Substitutions in an antibody Fv directed at bacterial ribosomal protein uL23

The target was the bacterial large ribosomal subunit protein uL23: MAAFHYADVLIQPHLSEKSNDLMLNEGKYVFQVSVNATKLDVARAIKERFNVDVVEVNIINLPRKKKRVGRHEYMKNKRRKAIIALAEGQRIAELTEAV

The starting antibody Fv had these variable domains: VH: QVQLQESGAELVRPGASVKLSCKASGYTFTRAWMNWVKQRPGQGLEWIGNINTRSGYTNYNQKFKDKATLTVDKSSNTAYIQLSSPTSEDSAVYYCTRTEGREAYWGQGTTLTVSA VL: DIQLTQSPALMSASPGEKVTMTCSASSSVFYMYWYQQKPRSSPKPWIYLTSNLASGVPARFSGSGSGTSYSLTISSMEAEDAATYYCQQQRISGKTFGGGTKLELK

Structure prediction before any mutation:
Amino acid sequence: MAAFHYADVLIQPHLSEKSNDLMLNEGKYVFQVSVNATKLDVARAIKERFNVDVVEVNIINLPRKKKRVGRHEYMKNKRRKAIIALAEGQRIAELTEAV
Amino acid sequence: QVQLQESGAELVRPGASVKLSCKASGYTFTRAWMNWVKQRPGQGLEWIGNINTRSGYTNYNQKFKDKATLTVDKSSNTAYIQLSSPTSEDSAVYYCTRTEGREAYWGQGTTLTVSA
Amino acid sequence: DIQLTQSPALMSASPGEKVTMTCSASSSVFYMYWYQQKPRSSPKPWIYLTSNLASGVPARFSGSGSGTSYSLTISSMEAEDAATYYCQQQRISGKTFGGGTKLELK
Repeated sequence: MAAFHYADVLIQPHLSEKSNDLMLNEGKYVFQVSVNATKLDVARAIKERFNVDVVEVNIINLPRKKKRVGRHEYMKNKRRKAIIALAEGQRIAELTEAV
Repeated sequence: QVQLQESGAELVRPGASVKLSCKASGYTFTRAWMNWVKQRPGQGLEWIGNINTRSGYTNYNQKFKDKATLTVDKSSNTAYIQLSSPTSEDSAVYYCTRTEGREAYWGQGTTLTVSA
Repeated sequence: DIQLTQSPALMSASPGEKVTMTCSASSSVFYMYWYQQKPRSSPKPWIYLTSNLASGVPARFSGSGSGTSYSLTISSMEAEDAATYYCQQQRISGKTFGGGTKLELK
């Protein structure tokens, strides 16, 4: 695959009361992202999807969850979140209006 | 057009609290952070902190956390910096600055002189 | 805290000379911003998001870099370019200026 596509990086916005407070008070947004996404991948994906400029990315690797199928125990795939900060004066209106 | 109008020059005695203002026009005040920057004579720029003009949430440079208090008055579109217990080291030009879109805007600066 | 180190602190250039100054960050940032300041004047936005010229900035200026290493270049020095240039990183929670590069006309 030669072309970049943001959907390979951004899985979904993470919307909760805590993440909404980050958006409104600190100008930070939370997304679930690909487990292989780097900070640069996330910044590019946000720029491509929303046409905004990212100045900071913090990655959170979530603990793996156990899954039981029959008598077998498995570890679910890793999950990754990114907390992003936009350049001052920029917003992702789609996310702020949904609140 | 975005404009930032800062208050006039101040001359204060050591220890006399002072409050400087920055009145904003030409944009929606509550959509941006307001920043404050210090510059002593002949020296470089120091970021003091910023304030989210919608929520009042603040971030401070640790150096200034016990010196400066940032506030806003949304009804007058004005941001404030209050300096506690000024000393001669607080004598400087204080700028307010913000970004609208992808361009930064700066006030003209307020000269504060703290004299014995 | 991200510290910015500008180099050189002082430099001179003749009209027509190419000028390059640098800004080094103590840890990686996504973008660098540059300001021009002349005596008795407020700083003027000069370059934003590493490489974009602010309104009214002559095309002879350019910015480049990534990670921890950034530069401002003047392709051909003019007298009006004599000023002090500051770099800045702009994380919302903690911004930092470099110490400045004073550029003088030779």

Antibody residues are labelled HC (heavy chain) or LC (light chain) and numbered sequentially along each chain; unlabelled residues belong to the target. The site included a helix and loop at M23 to G27, a helical face bearing K39, L40, A43 and K47, the stretch from D53 to V57, and a strand and loop from A85 to R91. Initially, the HC lay against N25 and E26, the LC covered D53 to V57 and the helical face, and both chains met at E88. All structures and binding outcomes described here came from computation rather than measurement.

1. HC N35->H / LC Y31->F was predicted to destabilize the complex greatly. In the parent, the best design so far, HC N35 hydrogen-bonded to E88 and LC Y31 rested against D53. The new design could not be placed reliably on the target. A bulkier side chain at E88 or the loss of a hydroxyl beside D53 might have been responsible, and both substitutions were discarded.

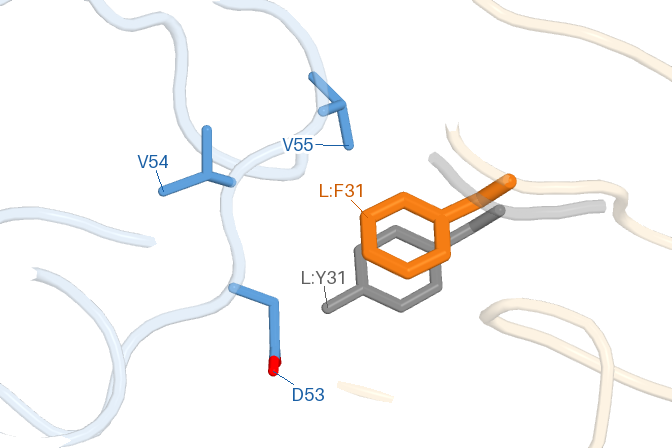
LC Y31->F, overlaid on the parent's pose near D53, V54 and V55, with the old side chain gray, the new one orange and target residues blue. Only one of the repeated predictions is pictured each time, with dashes for its possible hydrogen bonds; the text goes by what most predictions agree on, which may be fewer bonds.

2. With LC F30->L, predicted binding was far weaker. The parent's phenylalanine lay between the helix (K39, L40, A43) and the strand (V55, E56, V57), whereas the leucine design had no dependable binding position. Leucine is also hydrophobic, so this patch probably needed the size and flat face of the ring. The parent was retained.

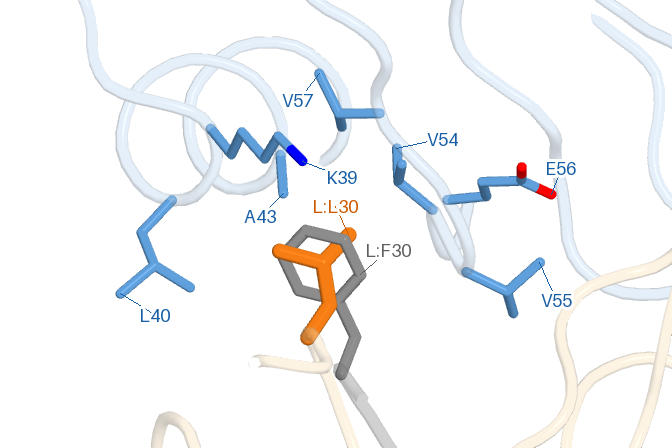
LC F30->L beside K39, L40, A43 and V54 to V57.

3. HC R31->Y improved the modelled interface. The arginine had placed a positive charge close to the target's R91, while the tyrosine made no consistent contact. The gain therefore seemed to come from relieving repulsion. This design became the parent.

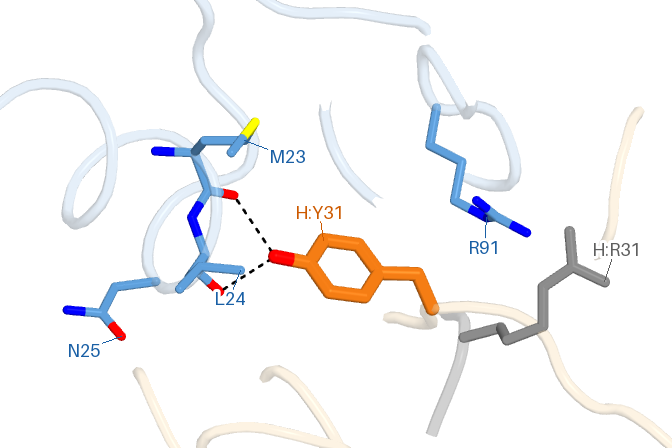
HC R31->Y near M23, L24, N25 and the target's R91.

4. LC R91->L left predicted binding about the same and was not adopted. Leucine lay against E56, as arginine had. The arginine had formed no salt bridge with that glutamate, which may explain why its charge was dispensable.

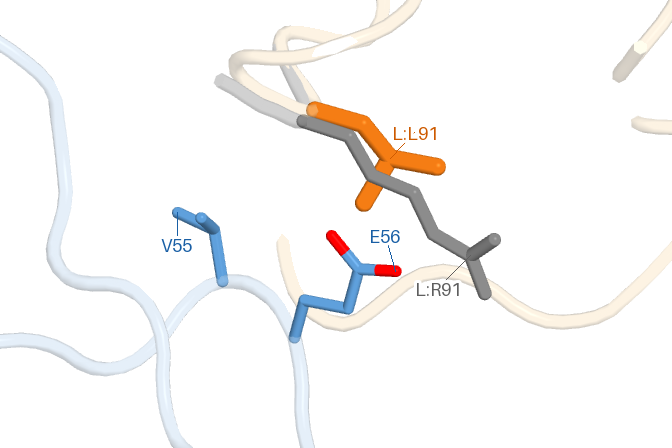
LC R91->L next to V55 and E56.

5. HC Y31->F / LC R91->K was predicted to be harmless but no improvement, and the parent stood. Unlike the tyrosine, HC F31 settled against L24 and the target's R91, while LC K91 preserved the contact with E56. Unless opposing effects cancelled, either uncharged ring appeared acceptable at HC 31.

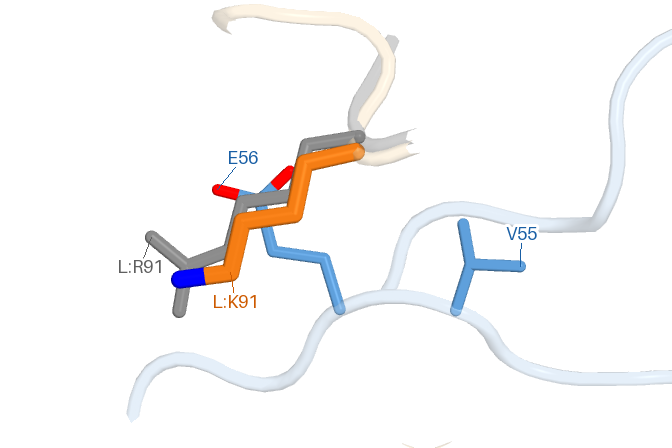
LC R91->K next to V55 and E56.

6. The design carrying HC S55->Y / HC Y57->F was expected to be a weaker binder and was dropped. HC S55 had grazed L24 and N25, and the much larger tyrosine only grazed L24. At HC 57, the ring's contact moved from E26 to N25. Either added bulk or lost packing on E26 could have been costly in this polar region.

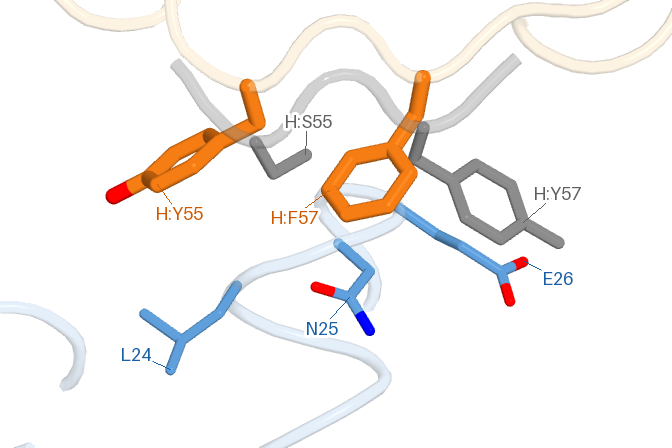
HC S55->Y / HC Y57->F alongside L24, N25 and E26.

7. The modelled interface deteriorated with LC I92->Y. Isoleucine had only brushed E26, E56, L86 and E88. Tyrosine hydrogen-bonded to the backbone of E26, lay against E26, K28 and A85, and bonded to E56 through its own backbone. HC Y31 also gained packing and a hydrogen bond at G27. These added contacts did not explain the decline, and isoleucine was kept.

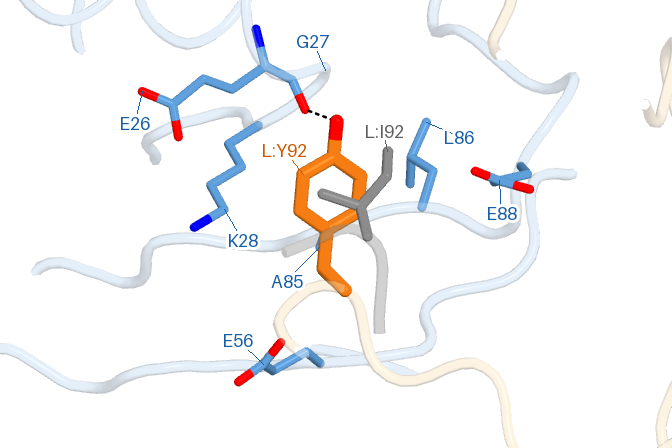
LC I92->Y among E26, G27, K28, E56, A85, L86 and E88.

8. LC K95->S was predicted to be harmful. Lysine had formed a salt bridge with E88, whereas the short, neutral serine made no lasting contact. A new hydrogen bond from the backbone of LC I92 to E56 apparently did not make up for the lost charge pairing. The lysine stayed.

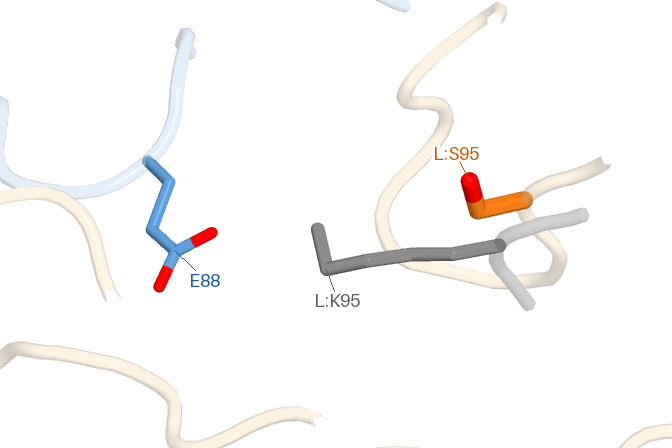
LC K95->S opposite E88.

9. Predicted binding was weaker after HC W33->L, which was rejected. Tryptophan had spanned E26 and E88, but leucine reached only E88, and LC F30 lost its contact with K39. Hydrogen bonds appeared from HC N52 to the L24 backbone, HC S55 to N25, and LC Q90 to the E88 backbone. They seemed a poor exchange for a broad ring joining two parts of the site.

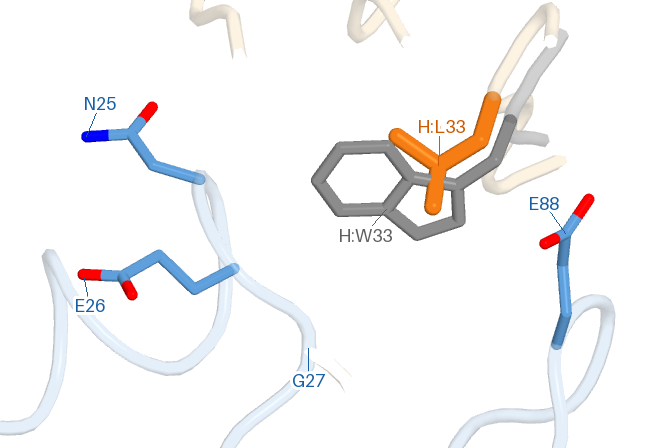
HC W33->L near N25, E26, G27 and E88.

10. HC G101->N / LC R91->K was predicted to stabilize the complex, and both substitutions passed into the new parent. The glycine's backbone had hydrogen-bonded to that of G89, whereas the asparagine had no persistent contact. The lysine lay against E56, like the arginine before it. The contacts thus offered no explanation, and since neither substitution was tried alone, neither could be credited.

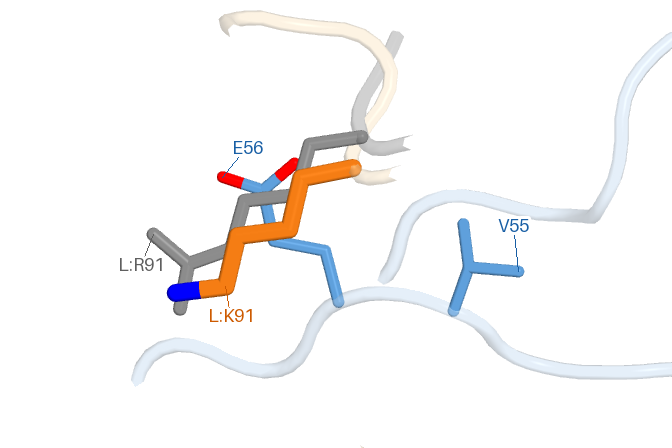
LC R91->K beside V55 and E56.

11. HC R102->S made little difference to predicted binding, so the arginine remained. It had formed a salt bridge with D53 but also sat near the positive K47. Serine gave up both interactions and just reached Q90. Attraction and repulsion may have roughly cancelled here.

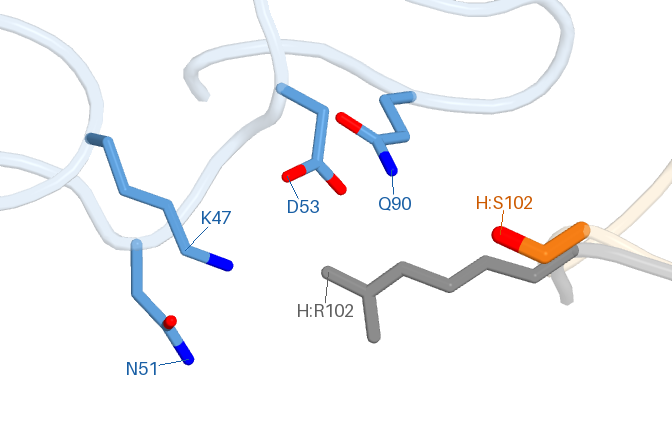
HC R102->S with K47, N51, D53 and Q90.

12. HC N52->F gave a design expected to be a stronger binder, and it replaced the parent. Asparagine had made only glancing contact with N25, while phenylalanine lay along N25, E26 and G27. HC Y31 gained hydrogen bonds to Y29 and the M23 backbone, and LC I92 exchanged contact with E88 for V55. The ring probably helped by covering a turn where glycine leaves the backbone accessible.

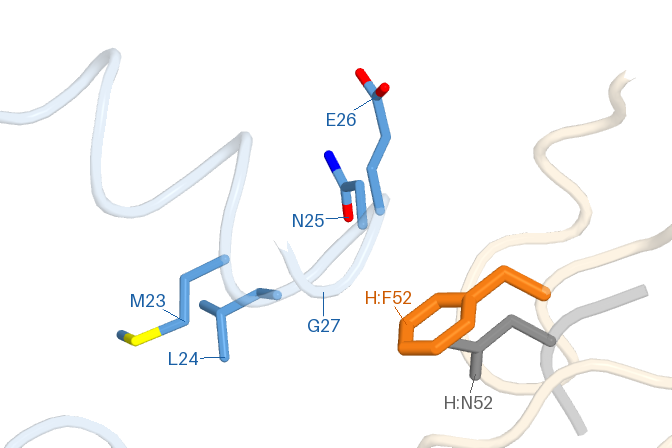
HC N52->F against the segment from M23 to G27.

13. With LC Y31->R / LC I92->R, the modelled interface deteriorated sharply, and the parent was kept. LC Y31 had both packed against and hydrogen-bonded to D53; arginine formed a salt bridge instead. LC R92 kept the isoleucine's A85 contact and backbone bond to E56, lost V55, and bonded to the backbones of E26 and L86. HC Y57 also gained a hydrogen bond to E26. Lost packing, or the cost of burying two charges, may have outweighed these polar gains, but the substitutions could not be judged separately.

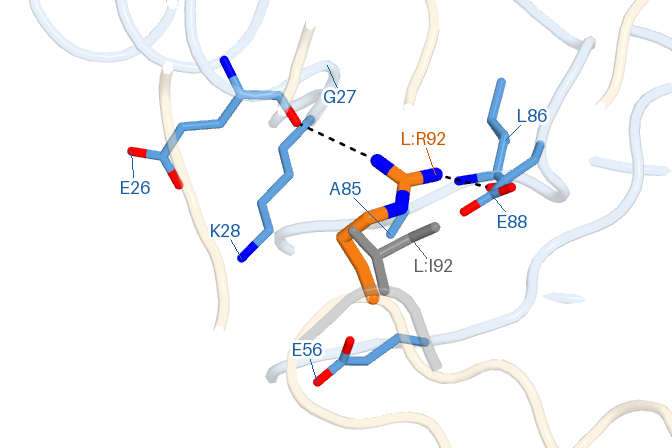
LC I92->R among E26, G27, K28, E56, A85, L86 and E88.

14. HC F52->Y was predicted to be neutral and was not carried forward. Tyrosine covered N25, E26 and G27 just as phenylalanine had, although HC Y31 lost its hydrogen bonds to M23 and Y29. This suggested that the ring at HC 52 mattered more than those bonds did.

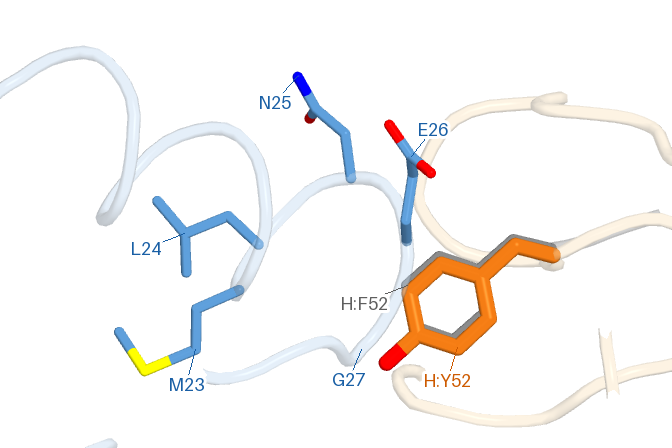
HC F52->Y against the segment from M23 to G27.

15. Predicted binding was essentially unchanged by LC N52->K, and the parent was retained. Neither side chain engaged the target consistently, so the added charge presumably had no partner. LC I92 regained contact with E88, without evident benefit.

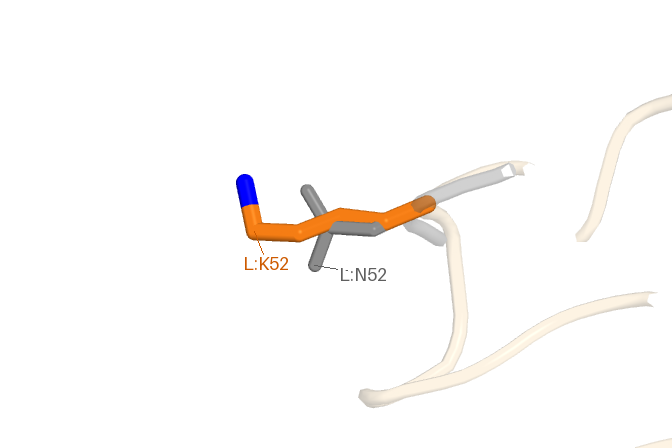
LC N52->K, with no target residue close enough to be drawn.

The best design overall was design 12, which carried HC R31->Y / HC N52->F / HC G101->N / LC R91->K. Its interface was modelled with confidence, and its predicted binding was far stronger than that of the starting Fv.

Its sequences were: VH: QVQLQESGAELVRPGASVKLSCKASGYTFTYAWMNWVKQRPGQGLEWIGNIFTRSGYTNYNQKFKDKATLTVDKSSNTAYIQLSSPTSEDSAVYYCTRTENREAYWGQGTTLTVSA VL: DIQLTQSPALMSASPGEKVTMTCSASSSVFYMYWYQQKPRSSPKPWIYLTSNLASGVPARFSGSGSGTSYSLTISSMEAEDAATYYCQQQKISGKTFGGGTKLELK

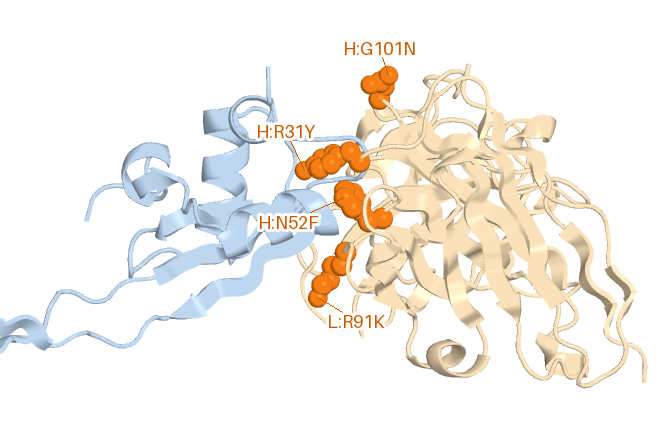
The whole final complex, with the target pale blue, the antibody pale orange and side chains that differ from the start as orange spheres.

Taken together, the predictions favored aromatic rings at three places: phenylalanine at LC 30 between the helix and strand, tryptophan at HC 33 across E26 and E88, and phenylalanine or tyrosine at HC 52 along N25 to G27. They also favored lysine at LC 95 to pair with E88, and an uncharged ring at HC 31 near the target's R91. HC N35 at E88, LC Y31 at D53, and HC S55 and HC Y57 at N25 and E26 appeared worth preserving, although they were changed only in pairs. HC N101 with LC K91 was favored as a combination, while LC 91, LC 52 and HC 102 each tolerated a change of charge.

The predictions argued against leucine in place of the rings at LC 30 and HC 33, and against a positive charge at HC 31. At LC 92, isoleucine was preferred to tyrosine, and arginines introduced together at LC 31 and LC 92 were strongly disfavored. Additional hydrogen bonds were not enough to strengthen predicted binding; this target appeared to reward well-placed rings and a positive partner for E88.